# Side-chain replacements in a nanobody designed against SdhE

Target, FAD assembly factor SdhE from Sterolibacterium: MNMNPPVLSPGRLRWHSRRALLELDLVLERFWQRQEQDGKPLDDEQAQILGELLQLEDHDLWDMLCGRQAVADPRWQALVATLAKV

Starting nanobody (VHH): QVQLQESGGGLVQAGGSLRLSCAASGRTISGFQMGWFRQAPGKEREFVAAVSSNGGSTYNADSVKGRFTISRDNAKNTVSLQMNSLKPEDTAVYYCAAQEVTYKGGPYTEYWGQGTQVTVSS

Structure prediction before any mutation:
């Protein structure tokens, strides 16, 4: 059993970051713009976690970002906090 | 129900240029994020460039920044990739991709072309 899905490249992660829920799409676009300006790549753990978050339905992810829903996995806490602040 | 067909691949010398085109049929691409990916022998398919559904933003993989430019023409239902300053490491099959941005949770609907070979010789 593969406990961790393969780590997606930054470009693939950004490709999958477009969302129909506008507020969420804007958060993710701001996140990627900051990543591009900062020049620091996501490490493998951050990339894996983002890939997991991007598989959630829009409203589930948005509810975690805005605080209406608890963060389901403790490993996600730091990245969710980052996304909530962008 | 989108069919994508790439064209424009071929053999080119290092330092040269090539323009790929992707013709879409079945539906207009106005509602899709469009992109190019590539796959070299023995490697996983990697992202190259993307353009938003309204054409307002683009982004490129770091390995091709400054050299490749994606563009779309919704009136012709096409997307293009201008490739300049080509290097042997750009040798790959290039795939056009479309991703429908819809109000949904979960997986995207993605469409892929069959690919066009680009070979860059030294």
């Amino acid at each position: 059993m593969n406990m961790n899905p393969p780590v997606l490249s930054p470009g693939r992660l950004r490709w999958h970051s477009r969302r129909a829920l506008l507020e969420l799409d804007l958060v993710l676009e701001r996140f990627w713009q900051r990543q591009e300006q900062d020049g620091k790549p996501l490490d493998d753990e951050q990339a894996q976690i983002l890939g997991e978050l991007l598989q959630l339905e829009d409203h589930d992810l948005w509810d975690m970002l805005c605080g209406r829903q608890a963060v389901a996995d403790p490993r996600w806490q730091a990245l969710v906090a980052t996304l909530a602040k962008v | 129900q989108v069919q994508l067909q790439e064209s424009g691949g071929g053999l080119v010398q290092a330092g040269g240029s090539l323009r790929l085109s992707c013709a879409a049929s079945g539906r207009t691409i106005s509602g899709f994020q469009m992109g190019w990916f590539r796959q070299a022998p023995g490697k996983e398919r990697e992202f190259v460039a993307a353009v938003s559904s309204n054409g307002g933003s683009t982004y490129n993989a770091d390995s091709v920044k400054g050299r490749f430019t994606i563009s779309r023409d919704n009136a012709k239902n096409t997307v293009s990739l201008q490739m300049n300053s080509l290097k042997p490491e750009d040798t790959a099959v290039y795939y056009c991709a479309a991703q429908e941005v819809t109000y949904k949770g979960g997986p995207y609907t993605e469409y892929w072309g069959q690919g066009t070979q680009v070979t860059v010789s030294s």

The site comprised target residues from Leu8 to Glu36 and from Leu54 to His59, in helices and loops. Initially, binder Gln33, Phe37, Ala50, Ala97 and Gln99 packed on target Trp15, while CDR3 residues Val101, Tyr103 and Tyr108 reached target His16, Arg18 to Ala20, and His59. Numbering is sequential along each chain, not by an antibody scheme.

All structures and binding effects are computed estimates that experiments would have to confirm. Each trial modified, and was compared with, the best design so far.

## Gly35→Ser/Gly106→Asp

In the model, Gly35→Ser/Gly106→Asp seemed to hurt binding severely. Gly35 (CDR1) had grazed target Trp15, and Gly106 (CDR3) target Gln55 to Glu57. No reliable pose emerged; crowding or repulsion from target Glu57 may have contributed.

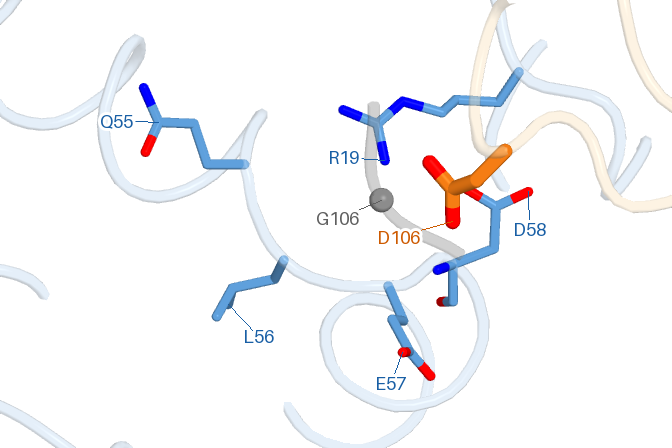
Gly106→Asp overlaid on the earlier pose near target Gln55 to Asp58, with old side chains gray, new ones orange and target residues blue. Here and below, any dashes link polar atoms that lie close in one sampled model; the text follows the consensus of the predictions, so the two can differ.

## Ala50→Trp/Ala97→Tyr

With Ala50→Trp/Ala97→Tyr, binding was expected to fall sharply. Both alanines had packed on target Trp15, and the variant could not be placed confidently. Two added rings probably overfilled the space around that tryptophan.

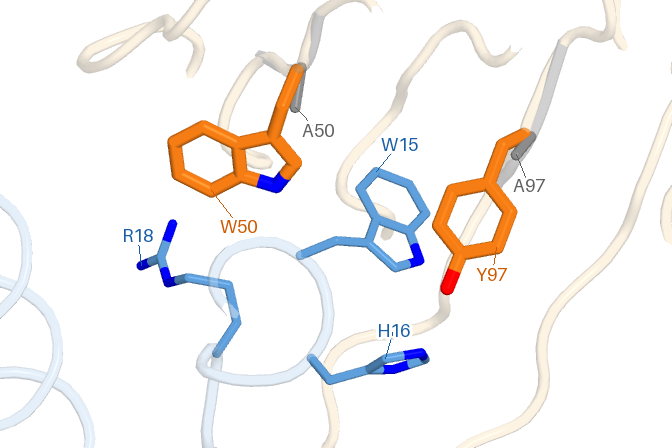
Ala50→Trp/Ala97→Tyr overlaid on the earlier pose, with target Trp15, His16 and Arg18.

## Gly35→Ser/Tyr108→Glu

Gly35→Ser/Tyr108→Glu was predicted to be strongly destabilizing for binding. Tyr108 had packed on target His16 and hydrogen-bonded to its backbone and to target Arg19. With no dependable pose, neither replacement could be singled out.

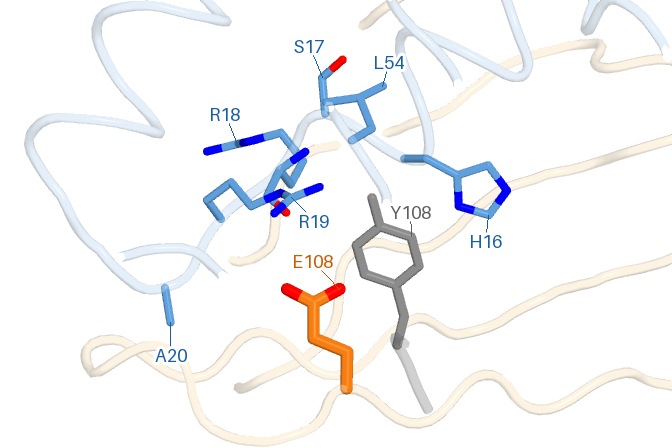
Tyr108→Glu overlaid on the earlier pose, with target His16 to Ala20.

## Gly35→Pro/Tyr108→Lys

Gly35→Pro/Tyr108→Lys appeared to weaken modelled binding greatly. The pose was again uncertain, now with the opposite charge at binder position 108. Proline may also have distorted the strand beside target Trp15.

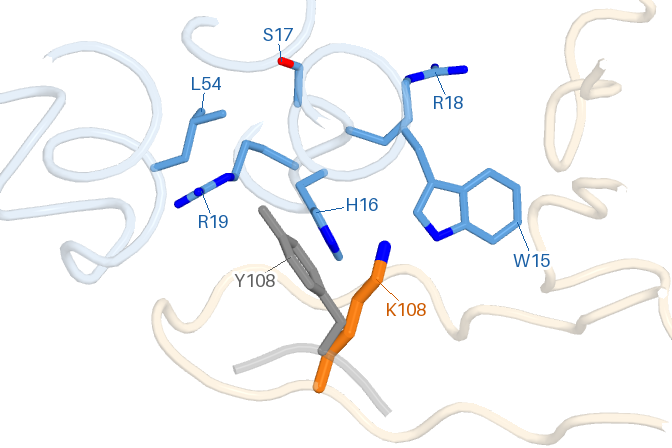
Tyr108→Lys overlaid on the earlier pose, with target Trp15 to Arg19.

## Gly35→His/Tyr108→Asp

Binding was expected to drop steeply with Gly35→His/Tyr108→Asp. No convincing complex formed. Aspartate removed the ring on target His16, while histidine added bulk near target Trp15.

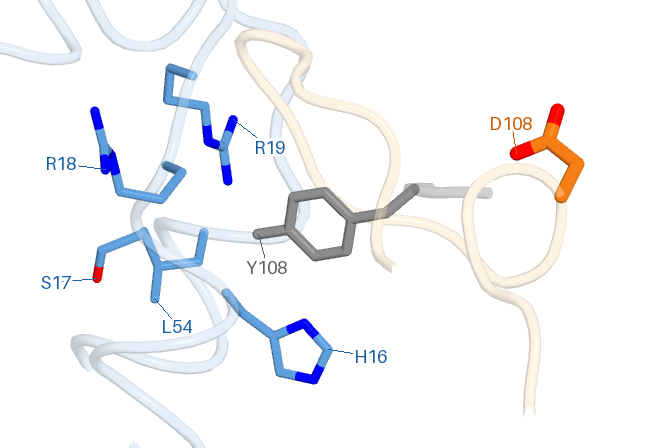
Tyr108→Asp overlaid on the earlier pose, with target His16 to Arg19.

## Tyr59→Trp/Glu110→His

Tyr59→Trp/Glu110→His was computed to be neutral for binding. In a shifted pose, Trp59 (CDR2) kept the packing on target Arg14, added target Gly11 and Trp15, and moved its backbone-directed hydrogen bond from Trp15 to Gly11. His110 packed on Trp15 instead of hydrogen-bonding to it. Binder Gln99 and Tyr108 each lost an interaction, perhaps offsetting the gains.

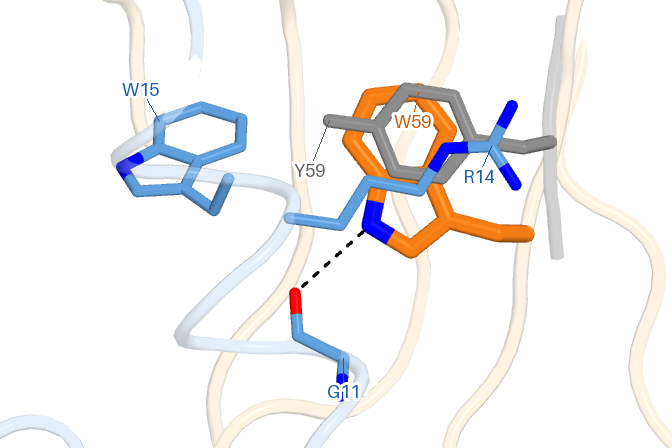
Tyr59→Trp with target Gly11, Arg14 and Trp15.

## Gly35→Ser/Ser52→Arg

Gly35→Ser/Ser52→Arg seemed very harmful to predicted binding. Ser52 (CDR2) had brushed target Arg18, so arginine risked repulsion. However, the pose was unresolved, as in every earlier trial that replaced Gly35.

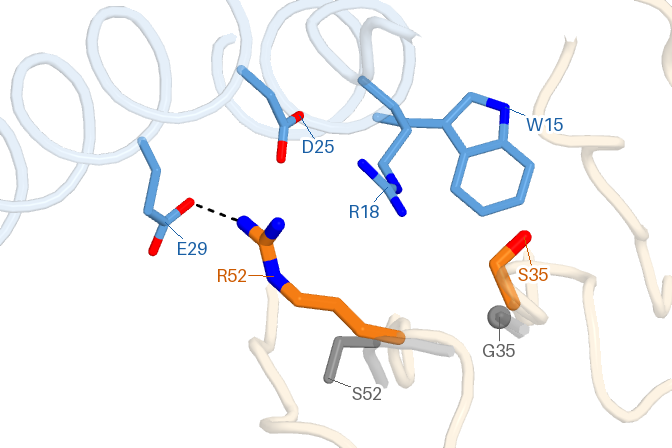
Gly35→Ser/Ser52→Arg with target Trp15, Arg18, Asp25 and Glu29.

## Met34→Val/Gly105→Gln

With Met34→Val/Gly105→Gln, binding was expected to stay level. Val34, like methionine, only skimmed target Trp15. Gln105 gave up glycine's faint contact with target Glu57 and Asp58, and binder Tyr108 stopped packing on target His16, apparently at little cost.

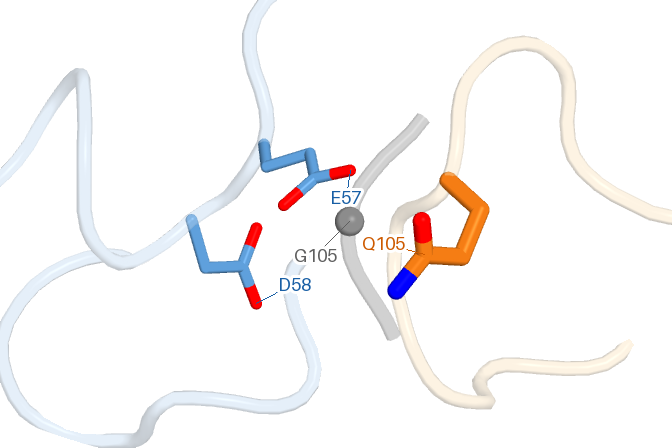
Gly105→Gln with target Glu57 and Asp58.

## Ala50→Asp/Ser57→Arg

The predicted effect of Ala50→Asp/Ser57→Arg was neutral. Asp50 still packed on target Trp15. Where serine had grazed target Glu29, Arg57 formed salt bridges with it and target Asp25. Nearby target Arg18, and the loss of hydrogen bonds from binder Gln33 and Tyr59 to the Trp15 backbone, may have cancelled the benefit.

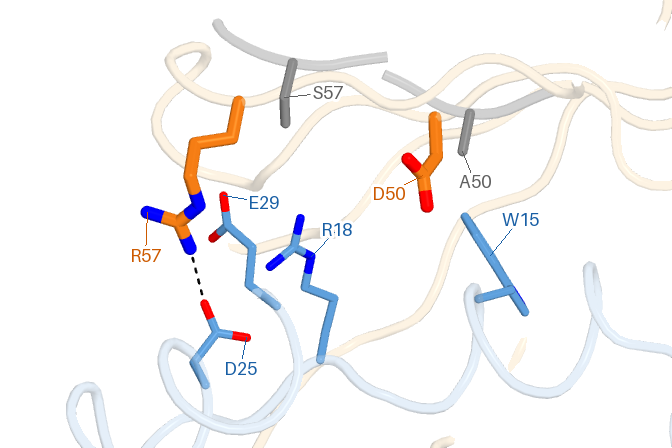
Ala50→Asp/Ser57→Arg with target Trp15, Arg18, Asp25 and Glu29.

## Asn54→Arg/Gln99→Leu

Asn54→Arg/Gln99→Leu seemed to help modelled binding and was carried forward. Leu99 lost glutamine's hydrogen bond to the target Trp15 backbone but packed on both Trp15 and target Arg18, surfaces plausibly suited to a nonpolar side chain. Arg54 (CDR2) just reached target Leu26, whereas asparagine had no steady contact. Their contributions were not separated.

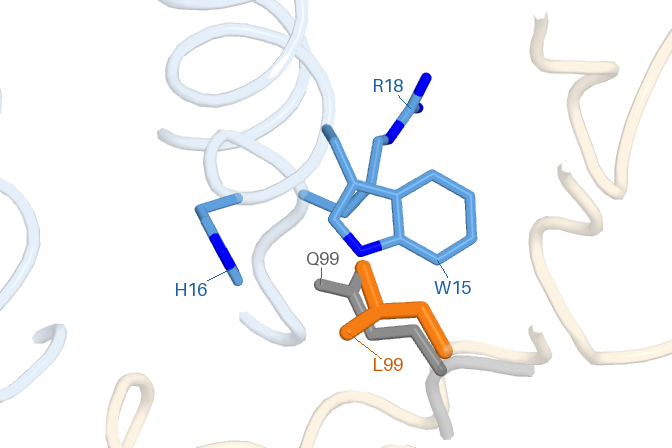
Gln99→Leu with target Trp15, His16 and Arg18.

## Val101→Trp/Lys104→Tyr

Binding was expected to decrease with Val101→Trp/Lys104→Tyr. Trp101 covered the same target residues as valine, Arg18 to Ala20. Tyr104 lost lysine's light contact with target Glu57 and Asp58, and removing a positive charge near these acids may have mattered.

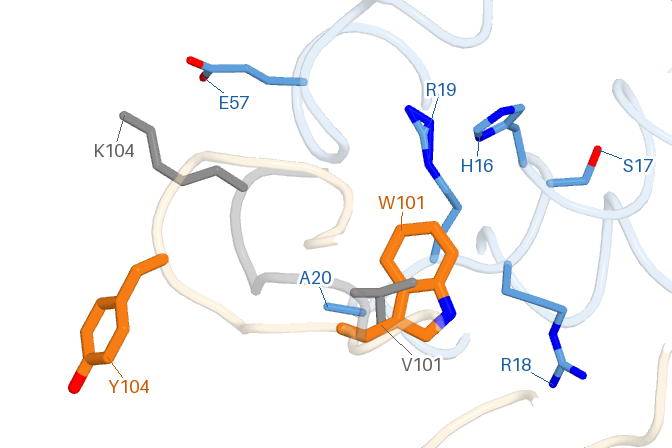
Val101→Trp/Lys104→Tyr with target His16 to Ala20 and Glu57.

## Gly106→Thr/Glu110→Tyr

Gly106→Thr/Glu110→Tyr was computed to destabilize binding markedly. Thr106 lost glycine's slight contacts with target Arg19, Leu54 and Leu56. Tyr110 traded the hydrogen bond to target Trp15 for bonding and packing with target His16. These changes hardly explained so large a loss, although the loop may have needed glycine's flexibility.

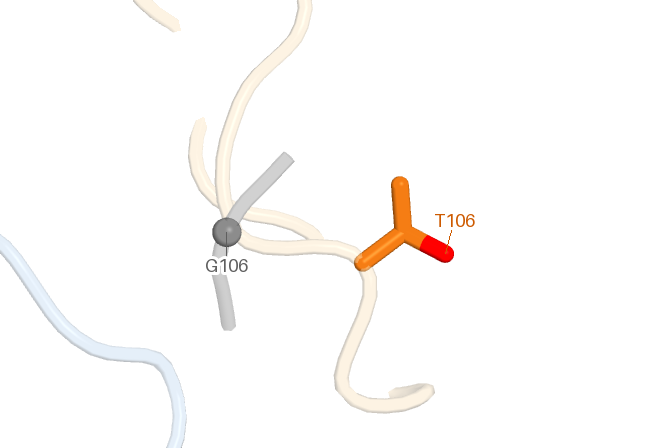
Gly106→Thr with the old binder overlaid on the new pose and no target residue close enough to draw.

## Val101→Tyr/Gly105→His

Val101→Tyr/Gly105→His seemed not to matter for predicted binding. Tyr101 kept target Arg18 and Ala20 but stopped packing on Arg19. His105 hydrogen-bonded to target Glu57, where glycine had only brushed Arg19 and Asp58, and binder Tyr103 gained packing on target Leu21 and His59. The extra contacts brought no evident advantage.

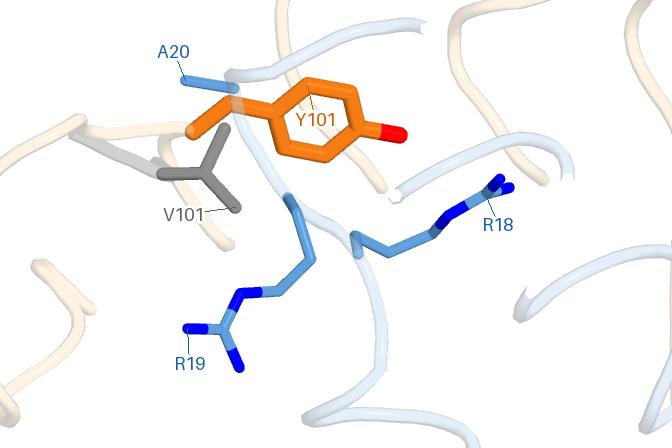
Val101→Tyr with target Arg18, Arg19 and Ala20.

## Met34→Leu/Gly35→Asn

With Met34→Leu/Gly35→Asn, binding was expected to decline drastically. Both original residues had lain at the edge of target Trp15, and no trustworthy pose remained. The recurring pattern suggested that binder position 35 had no room for a side chain.

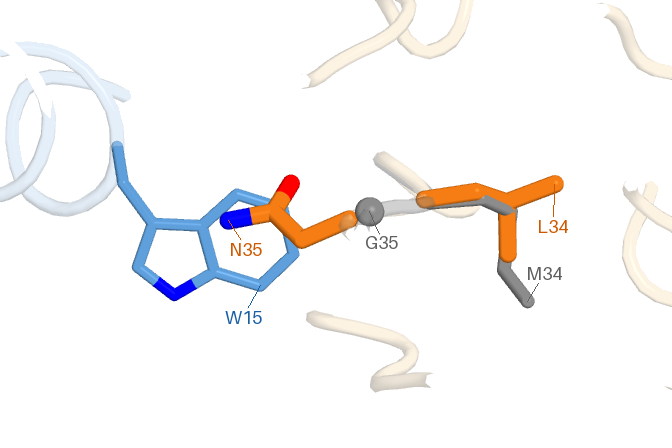
Met34→Leu/Gly35→Asn overlaid on the earlier pose, with target Trp15.

## Arg54→Ile/Tyr59→Gly

Arg54→Ile/Tyr59→Gly was predicted to be highly destabilizing for the complex. Neither new residue held a target contact, and binder Arg45 and Leu99 also lost interactions, despite gains by binder Ser57 and Tyr103. Losing tyrosine's packing on target Arg14 and its hydrogen bond to the target Trp15 backbone was a plausible cause.

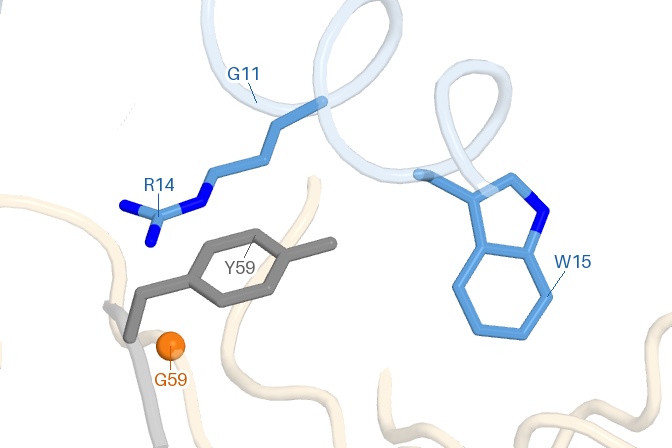
Tyr59→Gly with target Gly11, Arg14 and Trp15.

## Leu99→Val/Thr102→Ser

Leu99→Val/Thr102→Ser appeared to hurt modelled binding. Val99 retained target Trp15 but no longer packed on target Arg18, suggesting that it was too short. Ser102 remained peripheral, grazing target Asp58 as well as Ala20.

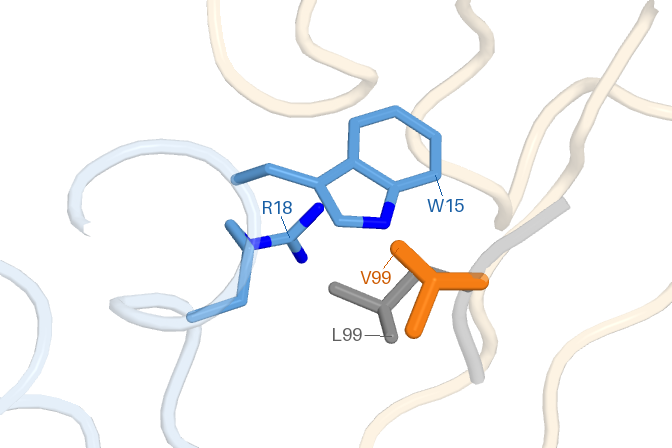
Leu99→Val with target Trp15 and Arg18.

## Ala97→Ile/Leu99→Trp

Binding was expected to be far weaker with Ala97→Ile/Leu99→Trp. Both positions stopped packing on target Trp15, and the binder adopted a different pose, with Trp99 on target Ala70 and Ala72. The added bulk probably no longer fitted the original site.

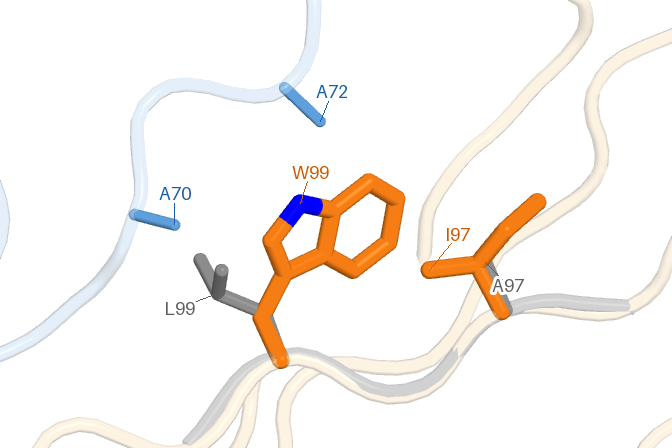
Ala97→Ile/Leu99→Trp with the old binder overlaid on the new pose, beside target Ala70 and Ala72.

## Pro107→Tyr/Tyr108→Gly

Pro107→Tyr/Tyr108→Gly was predicted to stabilize binding and was carried forward. Proline had made no steady contact, whereas Tyr107 packed on target Leu8, His16 and Gln55. Gly108 gave up tyrosine's hydrogen bond and packing with His16, so the neighboring ring seemingly took over. Binder Tyr103 gained contacts with target Leu21, Asp58 and His59, while binder Arg45 lost a hydrogen bond to target Arg12.

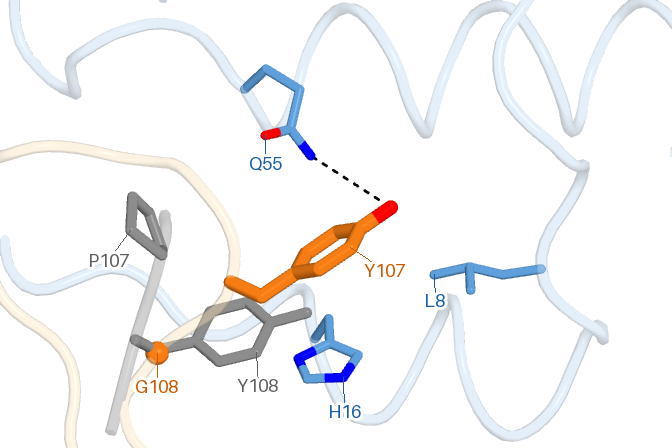
Pro107→Tyr/Tyr108→Gly with the old binder overlaid on the new pose, beside target Leu8, His16 and Gln55.

## Met34→Leu/Gly105→Ala

Met34→Leu/Gly105→Ala seemed to leave computed binding unchanged. Leu34 still skimmed target Trp15, and of glycine's several faint contacts Ala105 kept only target Glu57. Binder Tyr107 gained contacts with target Gly51 and Leu54, while binder Gly106 lost its backbone bond to Leu54. The tolerance of Leu34 pointed to Asn35 as the problem in their earlier pairing.

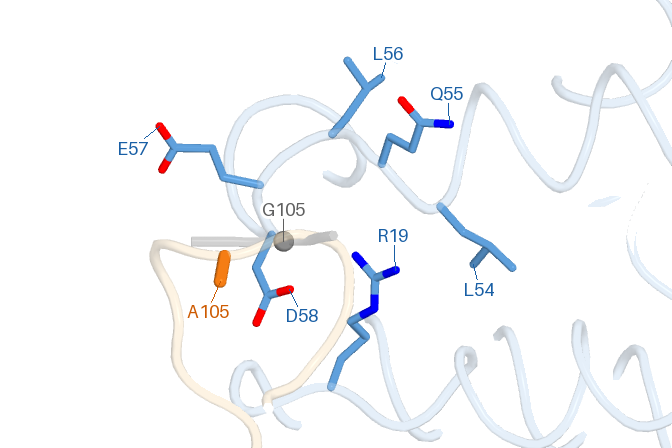
Gly105→Ala with target Arg19 and Leu54 to Asp58.

## The resulting design and the target's preferences

The best design overall carried Asn54→Arg/Gln99→Leu/Pro107→Tyr/Tyr108→Gly and was predicted to bind far better than the start, with a confidently modelled interface.

Final sequence: QVQLQESGGGLVQAGGSLRLSCAASGRTISGFQMGWFRQAPGKEREFVAAVSSRGGSTYNADSVKGRFTISRDNAKNTVSLQMNSLKPEDTAVYYCAALEVTYKGGYGTEYWGQGTQVTVSS

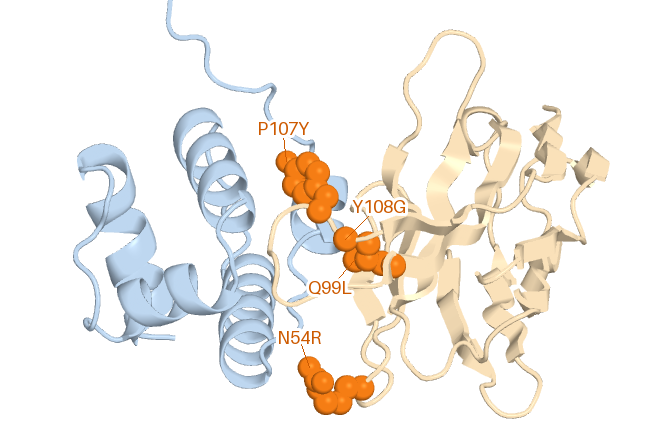
The final complex, with the target pale blue, the binder pale orange and side chains differing from the start as orange spheres.

The predictions favored enclosing target Trp15 with binder Gln33, Phe37, Phe47, small residues at 50 and 97, and leucine at 99, which also reached target Arg18. They favored an aromatic residue at binder position 59 against target Arg14, Val101 along target Arg18 to Ala20, Tyr103 on target Ala20, Leu21 and His59, and Tyr107 with Gly108 beside target His16. Binder Gly106 hydrogen-bonded through its backbone to target Arg19 and Leu54. Binder Arg54 and Glu110 formed salt bridges with target Asp25 and Arg12, respectively, although Arg54 also lay near the like-charged target Arg18.

Binder positions 34 and 105 appeared tolerant. Because replacements were always paired, individual effects remained inferences, but the predictions argued against replacing Gly35 or Gly106, adding bulk at 97 together with 50 or 99, shortening Leu99, or removing the ring at 59.